# Fitting a minibinder to a PIN domain protein

On a PIN domain-containing protein from Burkholderiales, neighboring helices form a patch of alanine, valine and leucine, bordered by charged side chains and loops. An 88-residue minibinder covers this surface with its second and third helices.

Target sequence: MAGSSRYTAILDANVLYPQLLRDTLLSLAVERLYHARWSVTIHDEWTRNLAKDRPDLAAKLPAVIALMNASVPDCLVTNYEQLANNIELPDADDRHVVAAAIVGHADAIVTFNTKDFPEAVLQPYGIEVQHPDEFVMNQLQLQKISALSAIKKMRSRWTNPVRPAEELIAAFEKRGLPLTADLLREALTLI

Starting binder: MTYEEVAEWIEELIKKYKDLIKELEENGFESTYVYRRAKKFLQILYNARADLNSGPKSKDDLEFFEWLLGNIEHAYEVLRREIERLKQ

In silico complex, binder last:
Amino acid sequence: MAGSSRYTAILDANVLYPQLLRDTLLSLAVERLYHARWSVTIHDEWTRNLAKDRPDLAAKLPAVIALMNASVPDCLVTNYEQLANNIELPDADDRHVVAAAIVGHADAIVTFNTKDFPEAVLQPYGIEVQHPDEFVMNQLQLQKISALSAIKKMRSRWTNPVRPAEELIAAFEKRGLPLTADLLREALTLI
Amino acid sequence: MTYEEVAEWIEELIKKYKDLIKELEENGFESTYVYRRAKKFLQILYNARADLNSGPKSKDDLEFFEWLLGNIEHAYEVLRREIERLKQ
């Protein structure tokens, strides 16, 4: 699968928690623009937090996890837990993410919380840390037609009502992805 | 969508995935990620059908089903392309 081995990214729980970004990252991965990976620990973290903040969604989260795991080939990283104990980070609760990235042979960790993943810790492993805005922007620049098509398909699934492209762009800005929003605005008629 | 439209869409997708799985089996592709993913999507559809039939569904519940089924349908399109690559 030519696209699935080109660039592997571990998706941190905080980029999976917000629905817009989760749907965007999933839609790009389904089209094989990158190889998304995650772990059961990452899934447990974002779903536990979302279920606490939105108890009305809790019953739906197993189906969301099942969809995500079925949609992306080779997405689950296992056997990372013991390695996590040997990793030093500002927040010990993030060690499992770095361990999963190492075991999963990831090129990047995608996270809003880039300061918790210092370059000095990750550089020896060849792992870079990317803010989700930078990551999605890079996908749009490298594989523009396929990435725009994936985002158009994602928007068409918003069914009450189908949101105009302008609302999607505004949603990206509100969620802290202004560079992505700017690129989508330039391609407004294609999404 | 109405409750009835969601129910029909689930049945249509179940049929599509059953046909896809049968085609994969007929071509000897049972050891592929495509086959395993197709089987997982079929299970998700069975669970969705059971959930839809388990009691009253609000407008928000139906919207969730629409989102779920839209993603499963898109995945079907991707899997169809992958079968064609496997046949090459």
């Amino acid at each position: 699968m030519a696209g699935s081995s080109r660039y592997t990214a571990i998706l941190d729980a905080n980029v999976l928690y917000p629905q817009l970004l989760r749907d965007t990252l999933l839609s790009l991965a389904v089209e094989r623009l990158y190889h998304a990976r995650w772990s059961v620990t990452i899934h447990d973290e974002w779903t536990r937090n979302l279920a606490k903040d939105r108890p009305d969604l809790a019953a739906k989260l197993p189906a969301v996890i099942a969809l995500m795991n079925a949609s992306v080939p080779d997405c689950l990283v296992t056997n990372y837990e013991q390695l996590a104990n040997n990793i030093e980070l500002p927040d010990a609760d993030d060690r499992h993410v770095v361990a999963a990235a190492i075991v999963g042979h990831a090129d990047a960790i995608v996270t809003f919380n880039t300061k918790d993943f210092p370059e000095a810790v990750l550089q020896p492993y060849g792992i870079e840390v990317q803010h989700p805005d930078e990551f999605v922007m890079n996908q749009l620049q490298l594989q523009k037609i396929s990435a725009l098509s994936a985002i158009k398909k994602m928007r068409s699934r918003w069914t009450n009502p189908v949101r105009p492209a302008e609302e999607l762009i505004a949603a990206f800005e509100k969620r802290g992805l202004p560079l992505t929003a700017d690129l989508l605005r330039e391609a407004l008629t294609l999404i | 969508m109405t409750y009835e439209e969601v129910a029909e869409w689930i049945e249509e997708l179940i049929k599509k995935y059953k046909d896809l799985i049968k085609e994969l089996e007929e071509n000897g592709f049972e050891s592929t990620y495509v086959y395993r993913r197709a089987k997982k999507f079929l299970q998700i559809l069975y669970n969705a059908r059971a959930d839809l039939n388990s009691g009253p569904k609000s407008k928000d519940d139906l919207e969730f089903f629409e989102w779920l089924l839209g993603n499963i349908e898109h995945a079907y399109e991707v899997l169809r392309r992958e079968i064609e690559r496997l046949k090459q």

The target's nonpolar patch includes A63, V64, A66, L67 and A70, with E31, R32, K60, K153 and R157 around its rim. Each mutant is made from, and compared with, the working design, meaning the best binder so far. All structures and binding changes are computational predictions, unconfirmed by measurement.

## 1. What do F64->Y and E66->D do in the binder's third helix?

They are predicted to weaken binding greatly. F64 lies against target K60, A63 and V64, whereas tyrosine keeps only K60, perhaps because its hydroxyl suits the nonpolar surface poorly. The shorter D66 preserves the hydrogen bond to target T159, so suspicion falls on position 64, though neither substitution is tested alone.

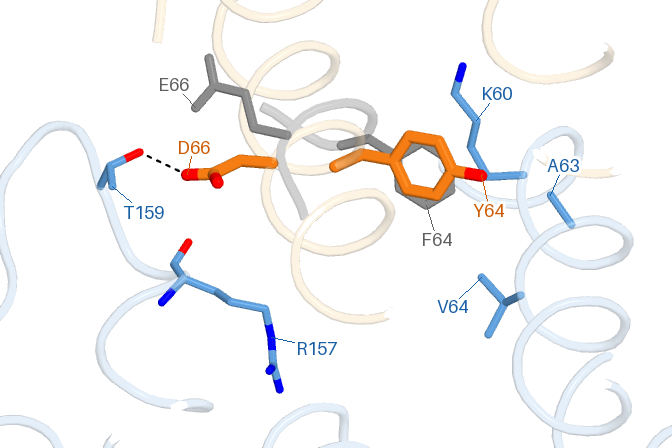
F64->Y and E66->D near target K60, A63, V64 and T159, with old side chains gray, new ones orange and target residues blue. Only one of the repeated predictions is pictured each time, with dashes for its possible hydrogen bonds; only those that persist from model to model count as bonds in the text.

## 2. How do K40->Q and A75->V fare?

This mutant outperforms the starting binder in silico. In helix 2, glutamine rests against target A70 as lysine did. In helix 3, A75 has no lasting contact, but the larger valine reaches target V30 and S71, plausibly filling a gap. Both substitutions enter the working design.

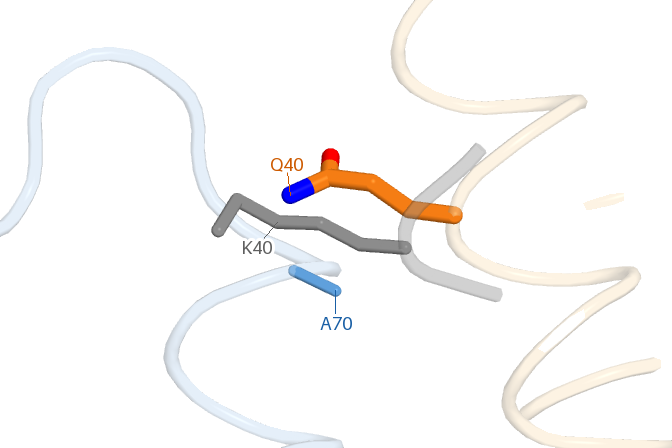
K40->Q beside target A70.

## 3. What follows from F64->L and L68->V?

The calculation strongly disfavors the pair. L64 retains target K60 but loses A63 and V64, while V68 still meets target L67. Both side chains become smaller while staying nonpolar, which suggests that this region needs size and shape as well as hydrophobicity.

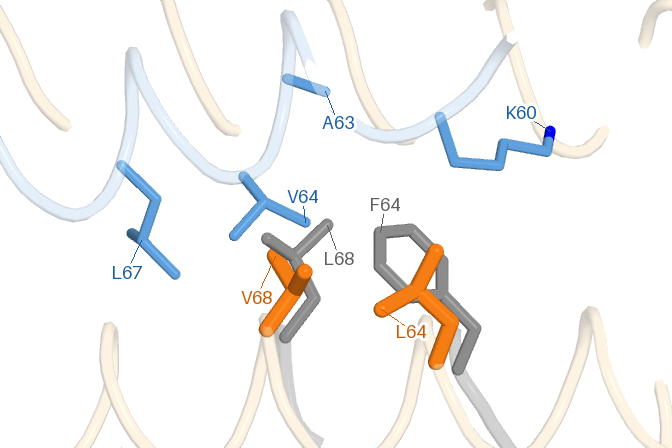
F64->L and L68->V with target K60, A63, V64 and L67.

## 4. What if F64->Y comes with H74->S?

The mutant is far inferior by the score. Tyrosine again loses target A63 and V64. Serine gives up histidine's contacts with target S27, V30, E31 and K153, including a hydrogen bond to E31, and bonds to target R157 instead. Either change could hurt, but F64->Y is now common to two large setbacks.

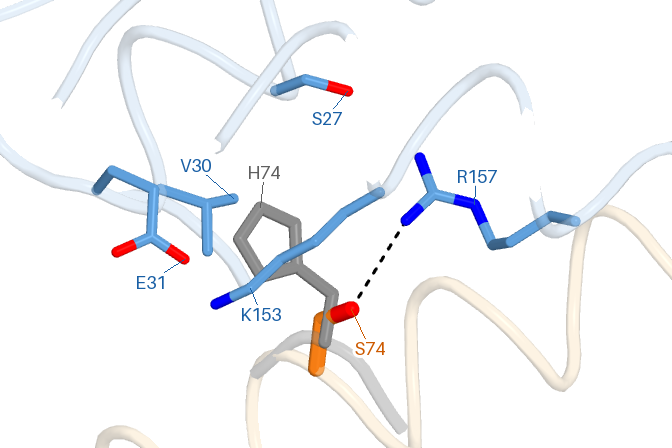
H74->S among target S27, V30, E31, K153 and R157.

## 5. How does the complex respond to R37->E and N71->D?

These substitutions are predicted to destabilize it severely. In the working design, R37 hydrogen bonds to the backbone of target A70 and S71, and N71 touches target L67 and R157. The mutant cannot be placed reliably, so its contacts are unknown. Possible costs include glutamate's inability to donate those bonds and the burial of aspartate's charge beside a leucine.

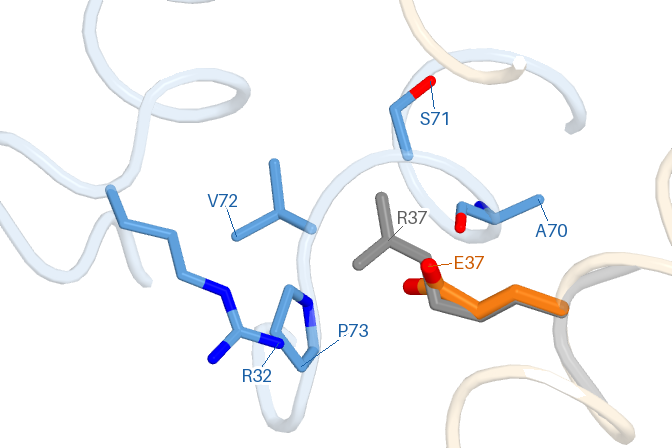
R37->E, overlaid on the working design's pose, near target R32, A70, S71 and P73.

## 6. What about F64->D with E66->L?

This mutant underperforms badly in silico. It replaces the ring covering target K60, A63 and V64 with a small charged group, and removes a glutamate that only grazes target R157 and T159. Its modelled placement is uncertain, but lost nonpolar packing at position 64 would fit the earlier results.

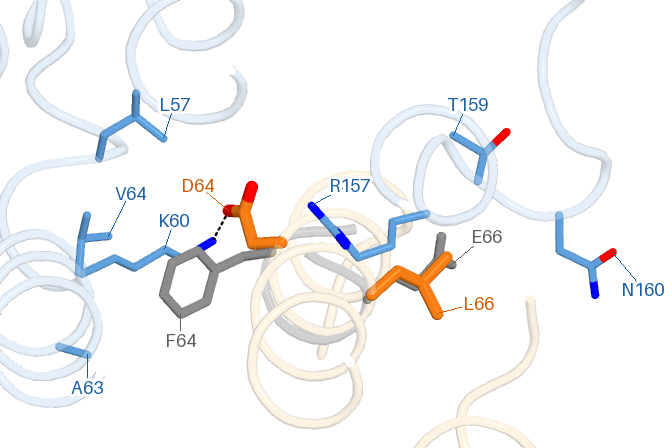
F64->D and E66->L with target K60, A63, V64, R157 and T159.

## 7. Where do L68->F and N71->M lead?

Together they are predicted to strengthen binding. F68 keeps target L67 and adds A63. M71 retains asparagine's contacts with target L67 and R157 while extending to L26 and V30, and the binder's I72 now meets target L67 too. A broad ring and a flexible nonpolar chain probably cover the patch more fully. Both are carried forward.

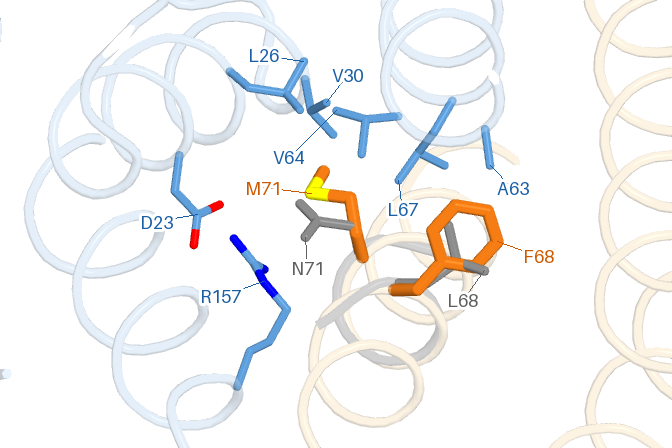
L68->F and N71->M against target L26, V30, A63, L67 and R157.

## 8. What is the effect of D61->K and I72->M?

The pair is heavily disfavored by the calculation. D61 sits just within reach of target K60, whereas lysine finds no stable partner, possibly because like charges repel. M72 still touches target L67. The whole binder also shifts, losing several helix 2 contacts and gaining others, so the cause is hard to assign.

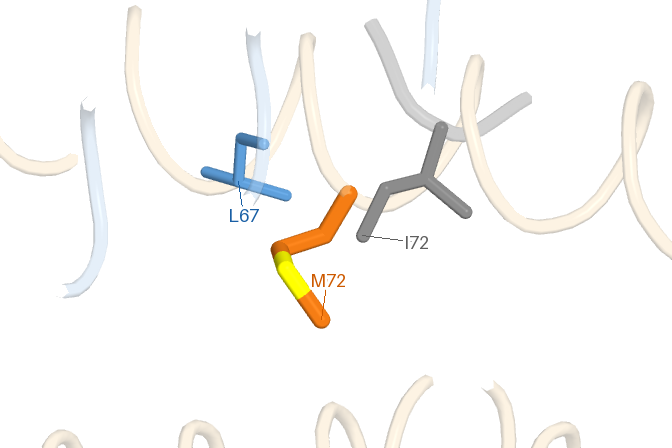
I72->M beside target L67.

## 9. How do E66->S and H74->A compare?

The score rates them about level with the working design, which stays. S66 hydrogen bonds to target T159, where glutamate bonded to target N160. Alanine loses histidine's packing against target V30, E31 and K153 and its bonds to E31 and R157. The contacts do not explain why this costs so little, but the result casts further suspicion on F64->Y in mutant 4.

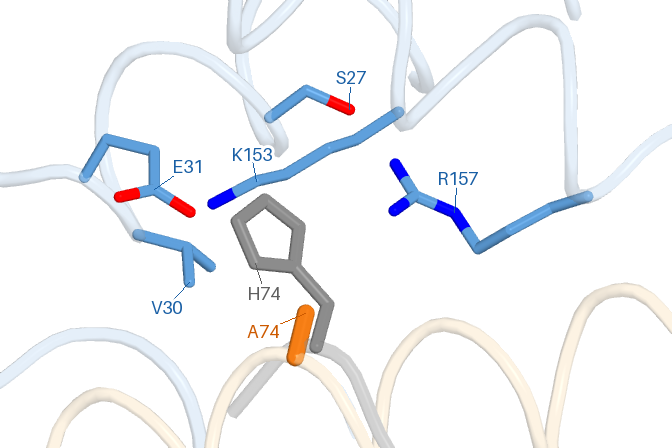
H74->A with target V30, E31, K153 and R157.

## 10. What happens with R37->S, F41->H, I44->L and D51->E?

These helix 2 substitutions are predicted to stabilize the complex. S37 keeps a hydrogen bond to the backbone of target A70. H41 loses phenylalanine's contact with target L67 but stays against A70 and S71, adding a hydrogen bond to S71. L44 settles onto target A66 and L67, which isoleucine only brushed, while position 51 remains without a steady partner.

The binder's unchanged Y33 also gains bonds to the backbone of target A70 and S71. Better polar pairing at the end of this target helix, with closer packing beside it, may explain the gain. No single substitution can take the credit, and all four join the working design.

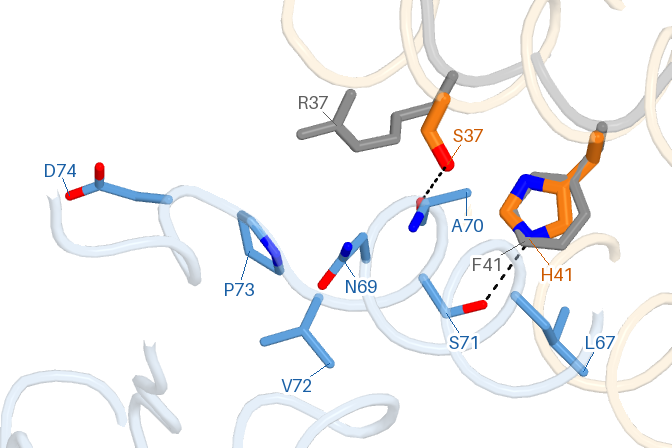
F41->H and R37->S near target L67, A70, S71 and P73.

## 11. What do L44->M and M71->D bring?

Binding is predicted to weaken sharply. L44's contacts with target A66 and L67 are at stake, as are M71's with target L26, L67 and R157, and no trustworthy arrangement emerges for the mutant. Aspartate at 71 also appears in mutant 5, suggesting that this largely nonpolar site resists a negative charge despite the nearby arginine.

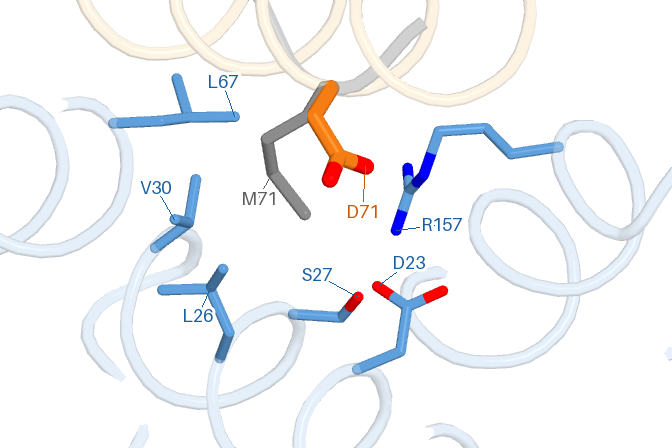
M71->D, superimposed on the working design's pose, among target D23, L26, V30, L67 and R157.

## 12. How do Y33->R, L44->K, I72->Y and L79->I perform together?

They underperform by a wide margin in silico. Positive charges replace Y33, which lies against target V72 and P73, and L44, which covers target A66 and L67. The binder's I72 and L79 have only marginal contacts to lose. Charge on nonpolar surfaces is a plausible problem, but four changes and an unreliable placement leave the cause open.

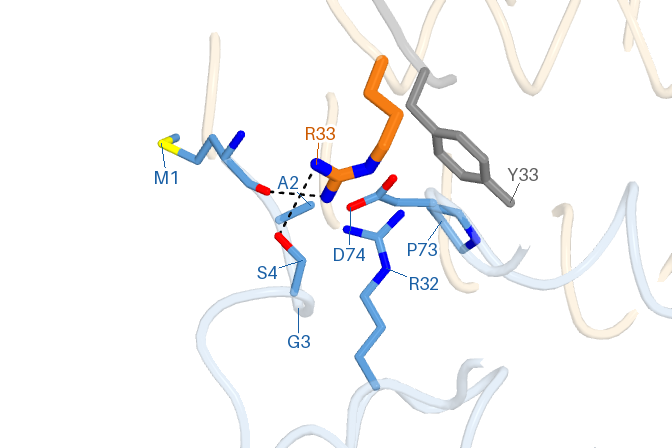
Y33->R with target R32, P73, D74 and the target's first four residues.

## 13. What comes of Y33->S and E63->D?

The calculation shows no clear preference, so neither is kept. Serine loses tyrosine's backbone bonds to target A70 and S71 and only skims P73. D63 loses the hydrogen bond to target N160, while the binder's I72 regains target L67. The lost bonds may be worth little because water can satisfy exposed polar groups.

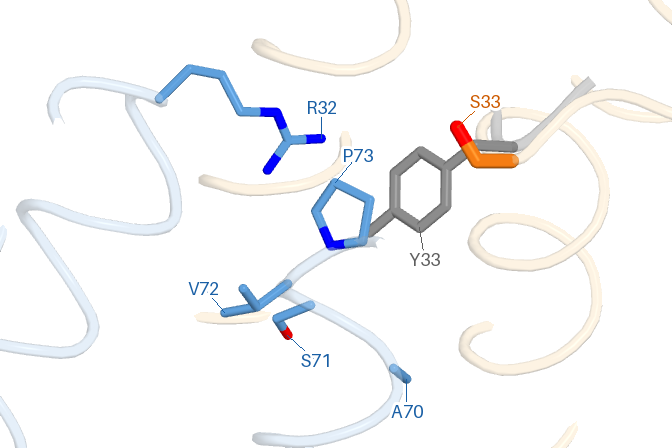
Y33->S near target A70, S71, V72 and P73.

## 14. What do E63->L and E77->V do?

Predicted binding is about unchanged, and the working design stands. Leucine gives up the hydrogen bond to target N160, and valine gives up a salt bridge to target K153. Charge pairs at a rim often barely repay the cost of shedding water, which may apply here.

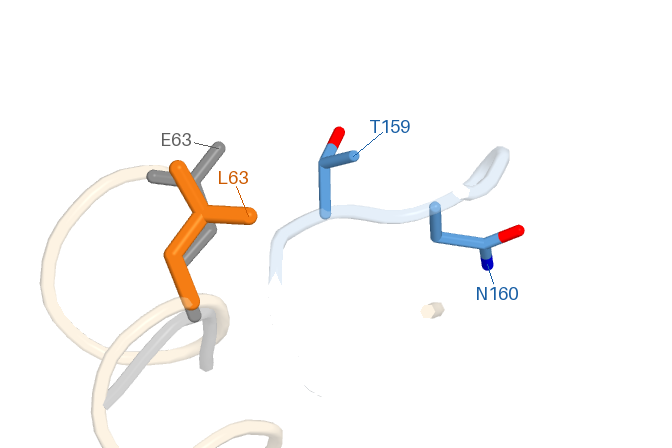
E63->L beside target T159 and N160.

## 15. How does Y33->F fare alongside E77->D?

The mutant roughly ties in silico and is not adopted. Phenylalanine stays against target V72 and P73 but lacks the hydroxyl that bonds to the target backbone. The shorter D77 loses the salt bridge to target K153. Both polar interactions again appear dispensable.

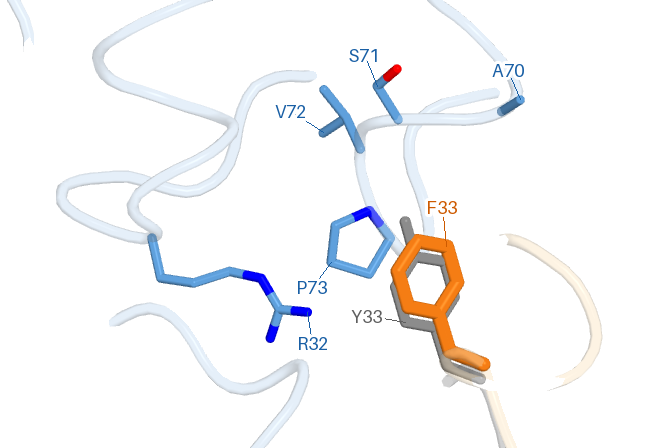
Y33->F with target A70, S71, V72 and P73.

## 16. What results from D61->E and E63->M?

The mutant is neither clearly superior nor inferior by the score, so the working design remains. E61 keeps its charge but loses the salt bridge to target K60, and M63 loses the bond to target N160 without finding another partner. Position 63 has now tolerated acidic and nonpolar replacements alike.

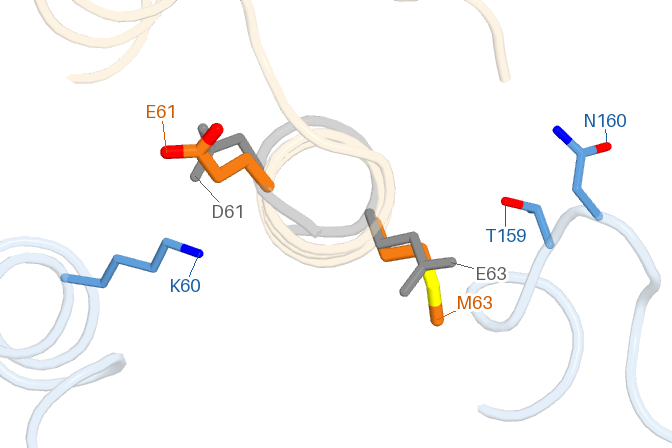
D61->E and E63->M near target K60, T159 and N160.

## 17. What about H41->E, L44->V, F64->Q and F68->Y?

The calculation disfavors this set, and it is dropped. E41 hydrogen bonds to target S71 and its backbone, and Y68 adds a bond to the backbone of target A63. However, V44 scarcely reaches target A66 and L67, Q64 only grazes target K60 and V64, and the binder's Y33 trades its backbone bonds for target R32. The new hydrogen bonds seem not to repay the lost packing.

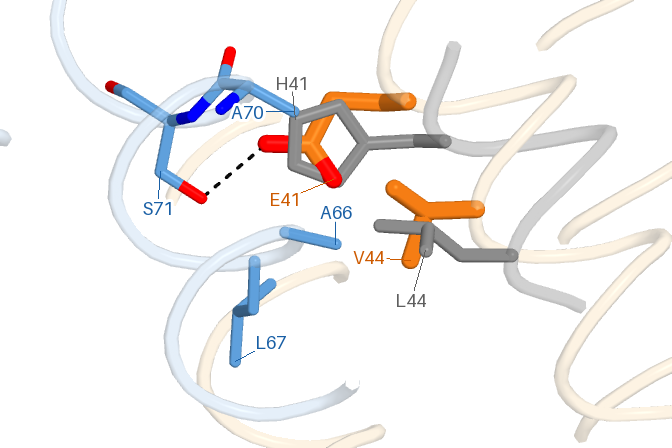
H41->E and L44->V with target A66, L67, A70 and S71.

## The resulting design

The best binder overall is mutant 10, which is far superior to the start by the score. It carries R37->S, K40->Q, F41->H, I44->L, D51->E, L68->F, N71->M and A75->V.

Final binder: MTYEEVAEWIEELIKKYKDLIKELEENGFESTYVYRSAKQHLQLLYNARAELNSGPKSKDDLEFFEWFLGMIEHVYEVLRREIERLKQ

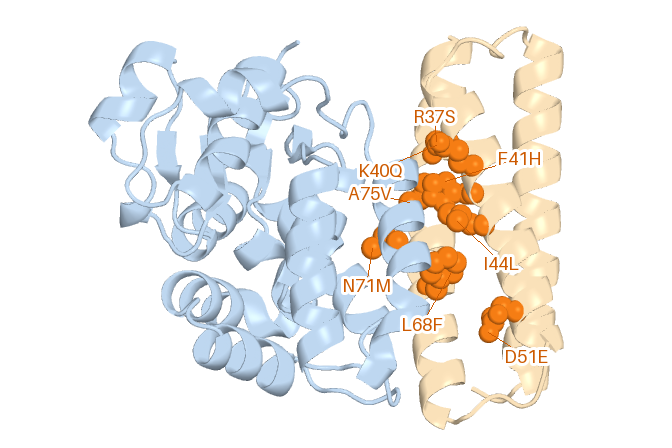
The final complex, with the target pale blue, the binder pale orange and side chains that differ from the start as orange spheres.

## What this target wants from a binder

The predictions favor full nonpolar coverage of the patch around target L67. On the binder, that means phenylalanine at 64 and 68, methionine at 71, leucine at 44 and valine at 75. The binder's W67 also covers the patch and bonds to target D23, although it is never varied. Near target A70 and S71, the favored design uses polar S37, Q40 and H41. Because substitutions always come in groups, these individual preferences are inferences.

The rim looks more forgiving: binder positions 33, 63, 74 and 77 can lose hydrogen bonds or salt bridges with little change in predicted binding.

The calculations argue most consistently against replacing F64, since mutants with tyrosine, leucine, aspartate or glutamine there all fall behind, and against aspartate at 71. With less certainty, they discourage lysine at 61, a smaller side chain at 68, and a smaller or charged one at 44. On this surface, they favor keeping close nonpolar packing over trading it for extra hydrogen bonds.